User: What surface does this minibinder cover on its target, an (S)-ureidoglycine aminohydrolase cupin domain-containing protein?

Target: MSDFITVLRDTCPVPVLDATKWKRIDGDPHTVNLNAYASADGSKLMGTWICTPGKWEVNYERWEFCHFLDGYCIITPEGEQPVHLRAGDVFVIEPGLRGTWEVVETVRKYFVFA

Starting binder: MIVLRYKGLIIKIDSEELEPIFIFNDEGHLLQQGEADINRDDKTDEETIKLILKLIGVNYDEVIRQ

Folding the sequences together gives this model.
């Protein structure tokens, strides 16, 4: 067992971090969040998120890395043009983003919050 | 706590909130932990449980409820 290297195929699940719930603003989207890793102090979290179609009002307090495996969504930061994101896309969301997440086709993604 | 068995897994879902999800192997080791966010306004508890299971890839017809 390495003090420096964690292999996710060998890890046990980690505690769920308290996350601010987003507000549904259109449709009836629902989610499941399955964590695969958390750092010892809980400051970094990694896992899988699945969300069905609908629209959320979002407010990002944390930094997020995303790797979309399936689906299609549109993220619109307040006062900015929409960003279209699809299966295969890899992107980062900076803390402080306020706006909307519209899931058009069910999204499955790997994520890291830091 | 709602306890379900599925293909060598033990899946626990909080019976009051239906948000926390815990998945154990049959030796009792915690394998995964998570949460659901499902709008429950027009759903029974059973409908909510079925949606959670569908989302995590578990066939409801193959679970054994404790």
């Amino acid at each position: 067992m390495s003090d420096f290297i964690t292999v996710l195929r060998d890890t046990c699940p980690v505690p769920v971090l308290d996350a601010t719930k987003w507000k549904r603003i259109d449709g009836d989207p629902h989610t499941v969040n399955l964590n695969a890793y958390a750092s010892a102090d809980g400051s970094k979290l990694m896992g899988t998120w699945i969300c069905t179609p609908g629209k959320w009002e979002v407010n990002y307090e944390r930094w997020e890395f995303c790797h979309f495996l399936d689906g299609y969504c549109i993220i619109t930061p307040e006062g900015e043009q929409p960003v279209h994101l699809r299966a295969g896309d890899v992107f980062v969301i900076e803390p402080g983003l306020r706006g909307t997440w519209e899931v058009v086709e069910t999204v499955r993604k790997y994520f890291v919050f830091a | 706590m709602i306890v379900l068995r599925y293909k060598g897994l033990i899946i626990k879902i909080d019976s009051e909130e239906l948000e926390p999800i815990f998945i154990f192997n049959d030796e009792g080791h915690l394998l995964q932990q998570g949460e659901a966010d499902i709008n429950r306004d027009d759903k029974t508890d059973e409908e909510t449980i079925k949606l959670i299971l569908k989302l995590i890839g578990v066939n409801y017809d193959e679970v054994i409820r404790q």

Advisor: It lies along an exposed target strand, pairing backbone to backbone with T31, N33 and N35. Its helix covers target H30, V32, L34 and T52, while target P13 and V14 and the charged K21, R24 and D28 border the site. All structures and outcomes here are computed predictions, with no binding measurements behind them.

User: The first round makes the binder mutations L31S, Q33F and D37L. L31 grazes target P13, Q33 rests on target P13 and V14, and D37 forms a salt bridge with target R24. What happens?

Advisor: The variant scores below the start, which remains the working design. No reliable pose emerges. Losing the polar partner of target R24 may contribute, but the three effects cannot be separated.

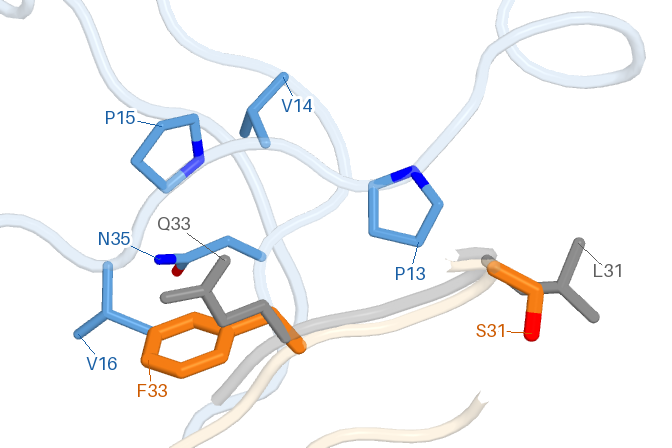
Q33F and L31S overlaid on the earlier pose near target P13, V14 and N35, with old side chains gray, new ones orange and target residues blue. Only one of the repeated predictions is pictured each time, with dashes for its possible hydrogen bonds; a bond that most other predictions lack is treated as absent in the text.

User: What about D37N alone? Besides its salt bridge, the aspartate lies against target K21.

Advisor: It ranks about the same and is not kept. Asparagine hydrogen-bonds to target R24 and preserves the backbone pairing with target T31, suggesting that the charge is dispensable.

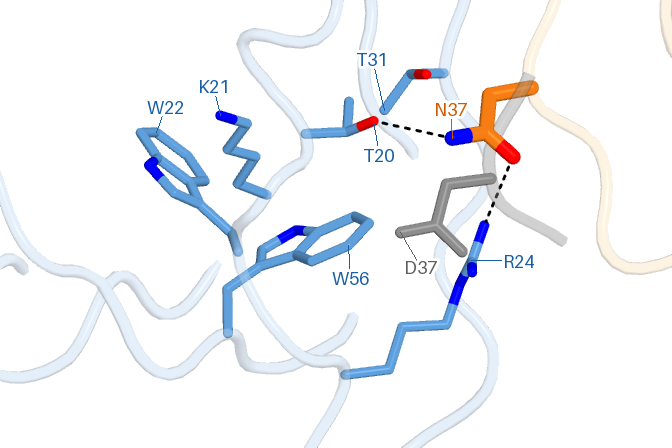
D37N beside target K21, R24 and T31.

User: And I38S, in a loop where isoleucine leans on target H30?

Advisor: It is predicted to bind far worse, and the binder's placement becomes uncertain. Serine is probably too small and polar to cover the histidine ring.

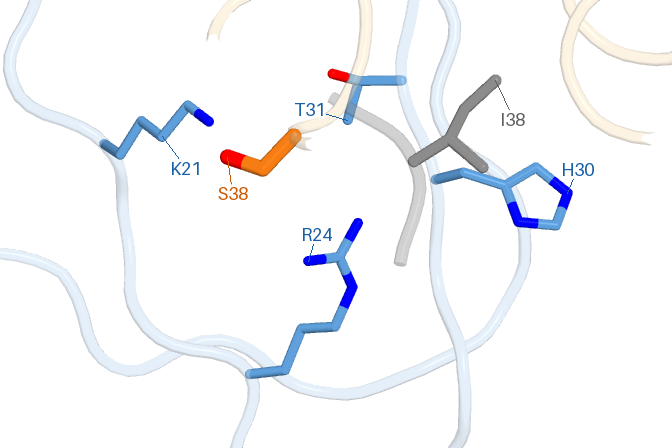
I38S overlaid on the earlier pose near target H30 and T31.

User: I52Q changes a helix residue with no stable target contact. How does it fare?

Advisor: The calculation strongly disfavors it and finds no dependable pose. Interface contacts don't explain this; the isoleucine may support the binder's own core.

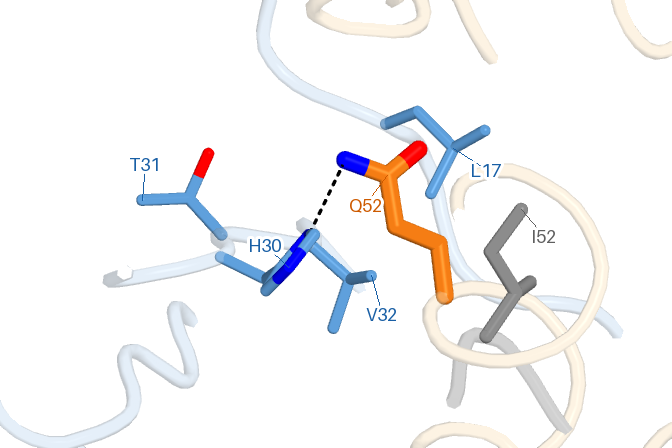
I52Q with target H30, T31 and V32.

User: Next are V3T, Q33W and D37N. V3 has no lasting target contact, Q33 meets target P13 and V14, and D37 pairs with target R24.

Advisor: Together they are predicted to boost binding greatly, and this becomes the working design. W33 keeps the backbone pairing with target N35 and spreads over target P13, P15 and N35 through A38. Binder I21 and I23 also gain contact with target L34. The broad indole ring plausibly buries surface that glutamine leaves open, though this round does not isolate it.

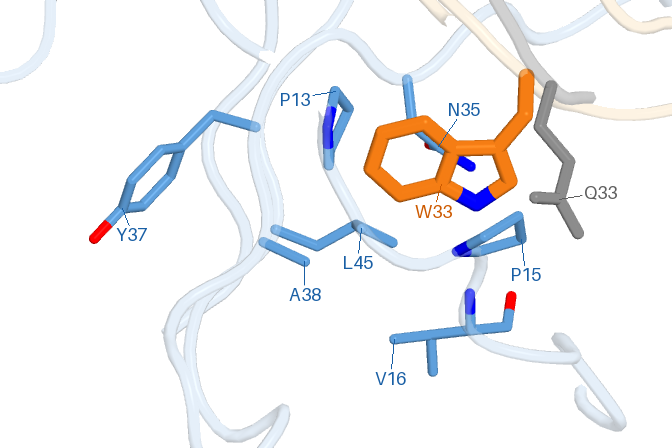
Q33W among target P13, P15, N35, Y37 and A38.

User: From there, what do I23W, L30M and G34H do? I23 touches target L34, L30 touches target P15, and G34 skims target N33 through N35.

Advisor: They rank far worse, leaving no trustworthy pose. Large rings at binder positions 23 and 34 may crowd the target strand.

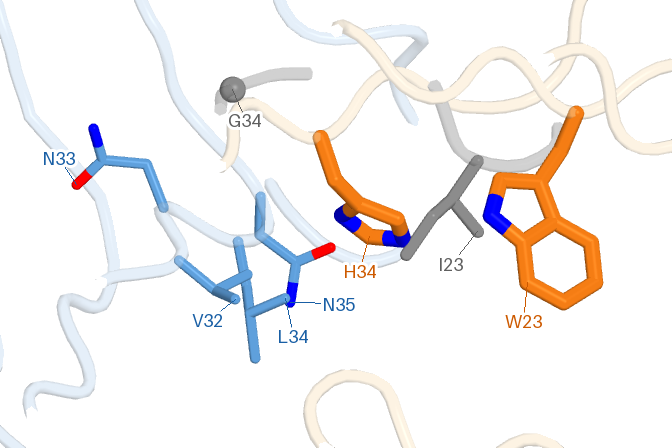
G34H and I23W along target V32 through N35.

User: How about L55F, where the helix leucine sits against target V32 and I50?

Advisor: It is predicted to diminish binding sharply, and the complex is poorly defined. Both side chains are hydrophobic, so the likely problem is the rigid ring's size and shape.

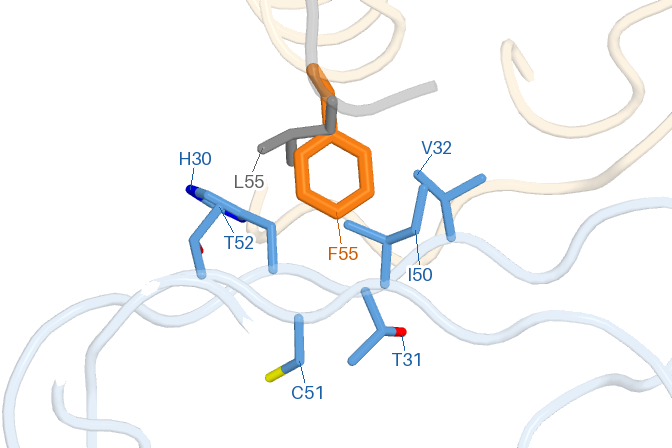
L55F near target V32, I50 and T52.

User: Consider Q32W, N39S and I56W. Q32 contacts target L34 and A36, N39 hydrogen-bonds to target D28 and H30, and I56 covers target V32 and L34.

Advisor: This scores far below the working design. W32 loses target L34, S39 keeps its hydrogen bonds but no longer nestles against target D28, and W56 retains the old partners. Looser packing or awkward tryptophan bulk could be responsible.

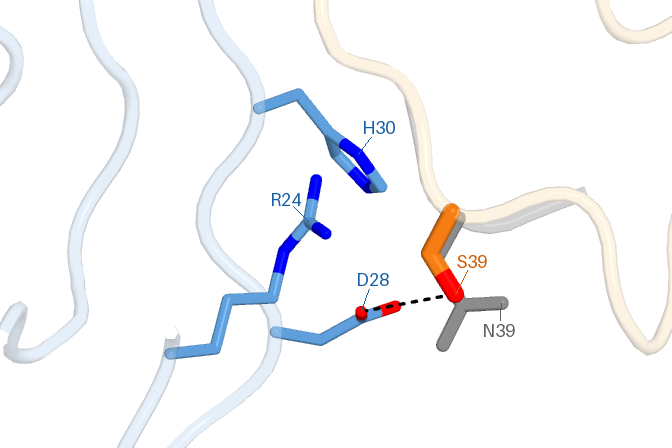
N39S beside target R24, D28 and H30.

User: What of W33K, E35N and N37L? The old residues pair with the backbone of target N35, N33 and T31 respectively, and W33 also covers the patch around target P13.

Advisor: The set is heavily disfavored by the calculation, with no convincing pose. Backbone pairing remains chemically possible, so the loss of the aromatic ring or of the polar side chain near target R24 seems a likelier cause.

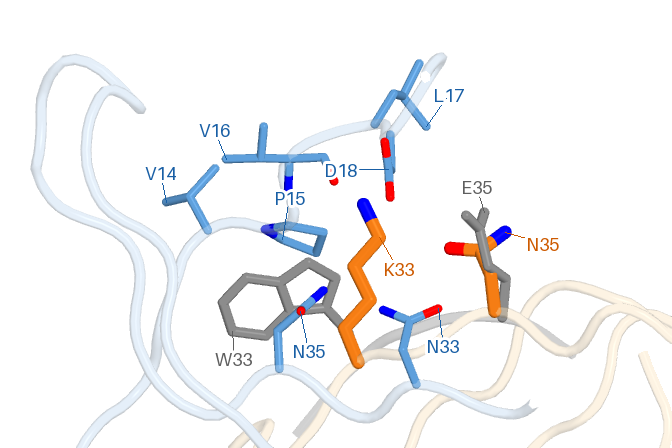
W33K and E35N overlaid on the earlier pose near target P15, N33 and N35.

User: And L30M, L31V and K43Q? L30 rests on target P15, L31 brushes target N35 and A36, and K43 brushes target D28 and H30.

Advisor: That variant ranks worse. M30 only grazes target T11 and C12, V31 stays in light contact, and Q43 has no steady partner. Binder N37 also loses its hydrogen bonds to target R24. Weaker packing on the target's proline-bearing loop may be part of the cost.

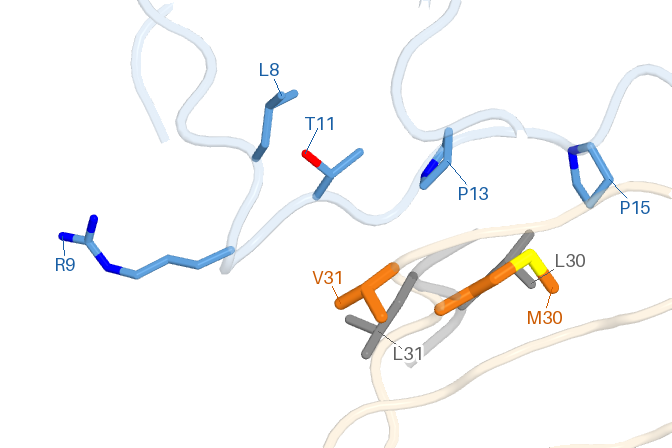
L30M and L31V near target L8, T11, P13 and P15.

User: What if L30Y alone replaces that leucine on target P15?

Advisor: Tyrosine is predicted to bind far worse, and no clear pose results. The space beside the target loop may be too tight for its ring.

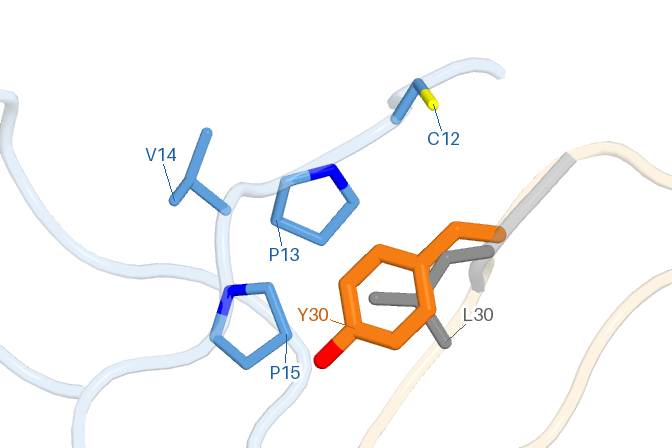
L30Y overlaid on the earlier pose beside target C12 through P15.

User: Another round combines L30Q with the reversions W33Q and N37D. L30 touches target P15, W33 spans target P13, P15 and N35 through A38, and N37 hydrogen-bonds to target R24.

Advisor: It scores below the working design. Q30 gains a backbone bond to target C12, and salt bridges return from binder D37 to target R24 and from binder E19 to target K21. However, Q33 packs only against target P15, suggesting that these polar gains cannot replace the tryptophan's coverage.

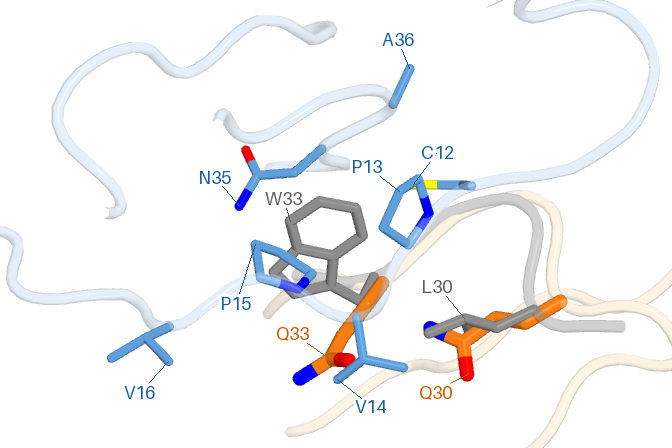
W33Q and L30Q near target C12, P15 and N35.

User: How do L18D, G34A and K43R fare? The old contacts are all light: L18 with target K21, G34 with target N33 through N35, and K43 with target D28 and H30.

Advisor: They rank far worse, without a reliable placement. Even a methyl group at binder position 34 might obstruct strand pairing, although the glycine is not changed on its own.

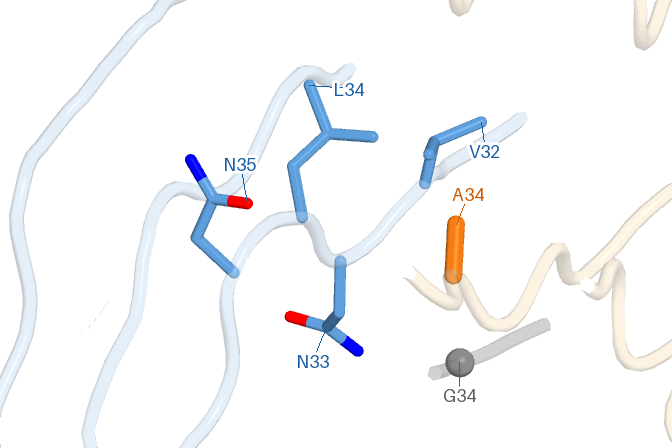
G34A against target V32 through N35.

User: What about E35H? The glutamate pairs with target N33 through its backbone.

Advisor: Predicted binding is essentially unchanged, so E35 stays. Histidine keeps the pairing and adds some packing against target N33, which suggests that the backbone does most of the work here.

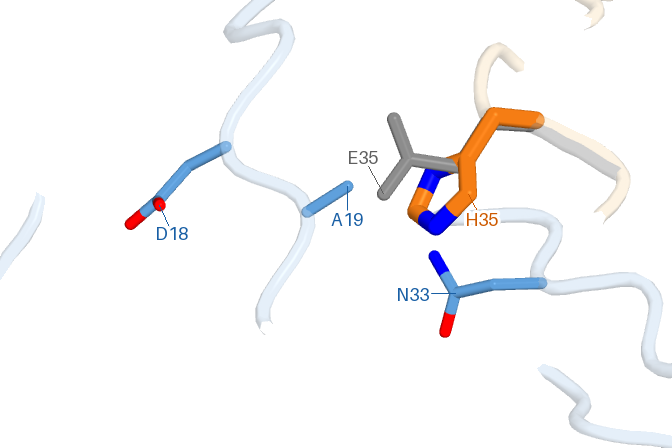
E35H with target D18, A19 and N33.

User: Then come H29V, E35Y and L55D. H29 grazes target C12, E35 pairs with target N33, and L55 covers target V32 and I50.

Advisor: The calculation strongly disfavors them and cannot place the binder with confidence. L55D is the main suspect, since burying a carboxylate against hydrophobic side chains is costly, but the other mutations may contribute.

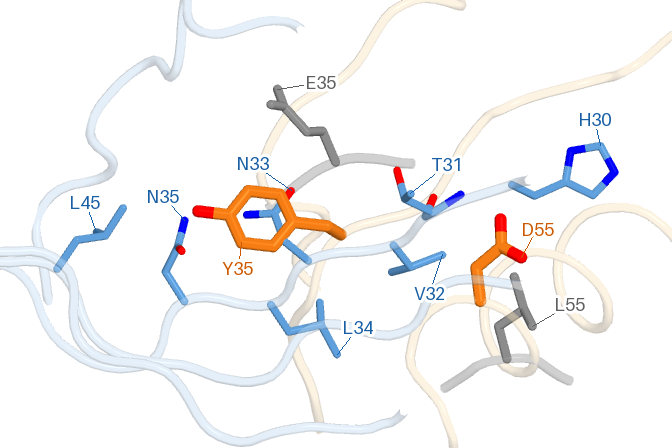
E35Y and L55D overlaid on the earlier pose along target H30 through N35.

User: And F22Y, whose phenylalanine lies against target P15?

Advisor: It scores level with the working design and is not carried forward. Tyrosine only brushes target L17, so this particular proline contact appears to matter little.

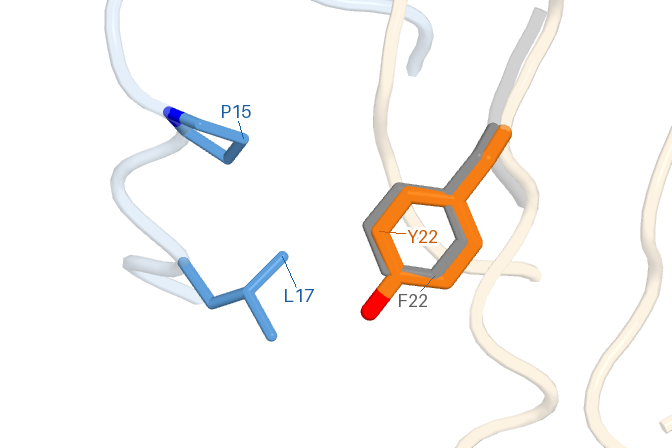
F22Y near target P15 and L17.

User: What happens with I23F, L31K and K43H? I23 sits on target L34, while L31 skims target N35 and A36, and K43 skims target D28 and H30.

Advisor: They are predicted to diminish binding greatly, and the pose is unresolved. As with the set containing I23W, a ring may crowd target L34, though neither round isolates that effect.

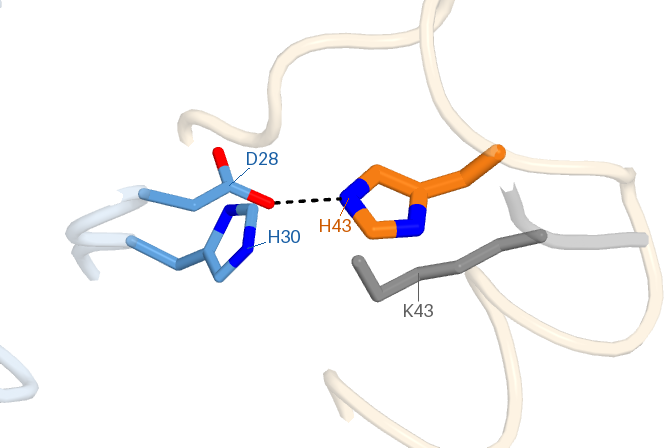
K43H beside target D28 and H30.

User: E19K reverses the charge of a loop residue that has no stable target contact in the working design. What is the result?

Advisor: It is predicted to bind better and becomes the working design. K19 finds no steady partner either, and binder N37 loses its hydrogen bonds to target R24, so the contacts don't explain the gain. Longer-range electrostatics is one possibility.

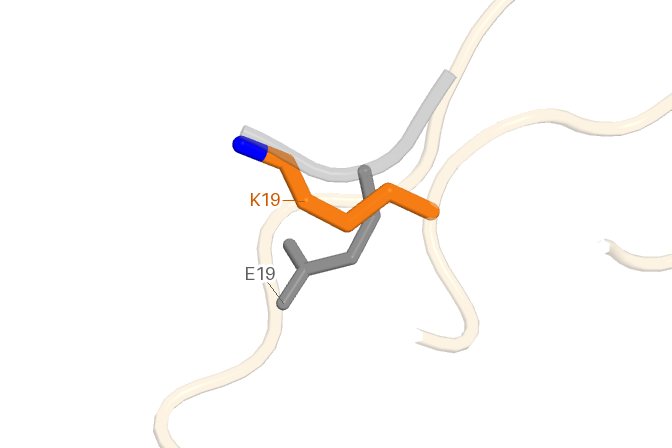
E19K, with no target residue close enough to be drawn.

User: What about L30D, W33M and N37T? L30 now grazes target T11 and P13, W33 covers target P13 and N35 through A38, and N37 pairs with target T31.

Advisor: The variant scores far below the working design and has no dependable pose. Flexible methionine probably cannot match the indole's flat surface, though the other two mutations could share the blame.

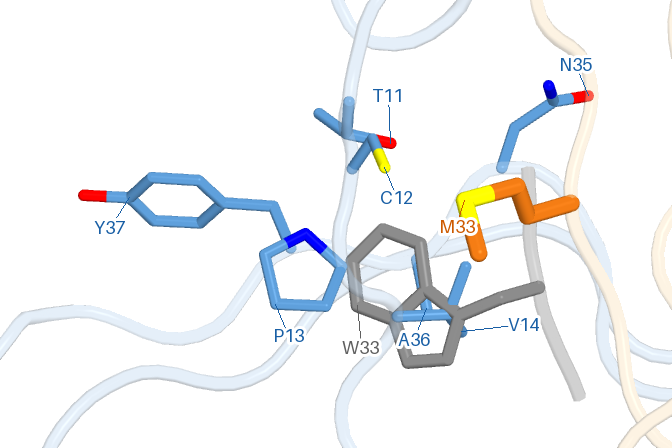
W33M near target P13, N35, A36 and Y37.

User: Which design ranks best overall?

Advisor: The one carrying V3T, E19K, Q33W and D37N, which is predicted to bind far better than the start and has a confidently modelled interface.

Final binder: MITLRYKGLIIKIDSEELKPIFIFNDEGHLLQWGEANINRDDKTDEETIKLILKLIGVNYDEVIRQ

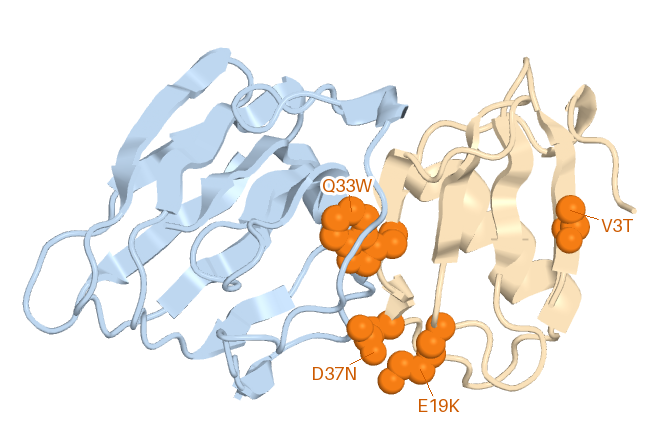
The whole final complex, with the target pale blue, the binder pale orange and side chains that differ from the start as orange spheres.

User: So what does this target want from a binder?

Advisor: The predictions favor backbone pairing from binder positions 33, 35 and 37 to target N35, N33 and T31, surrounded by closely fitted hydrophobic side chains. The best design has tryptophan at 33, covering target P13 and N35 through A38. Position 35 accepts glutamate or histidine, and 37 accepts aspartate or asparagine.

Around that strand, they favor aliphatic residues: binder I21 and I23 on target L34, I38 and L51 on target H30, and L55 and I56 around target V32. Binder Q32 adds packing on target L34 and A36, and binder N39 hydrogen-bonds to target D28 and H30. Lysine ranks above glutamate at 19, and the starting salt bridges appear unnecessary.

The clearest things to avoid, from single mutations, are serine at 38, glutamine at 52, phenylalanine at 55 and tyrosine at 30. Combined mutations also argue, less directly, against rings at 23, a charge at 55, and replacing W33 or G34.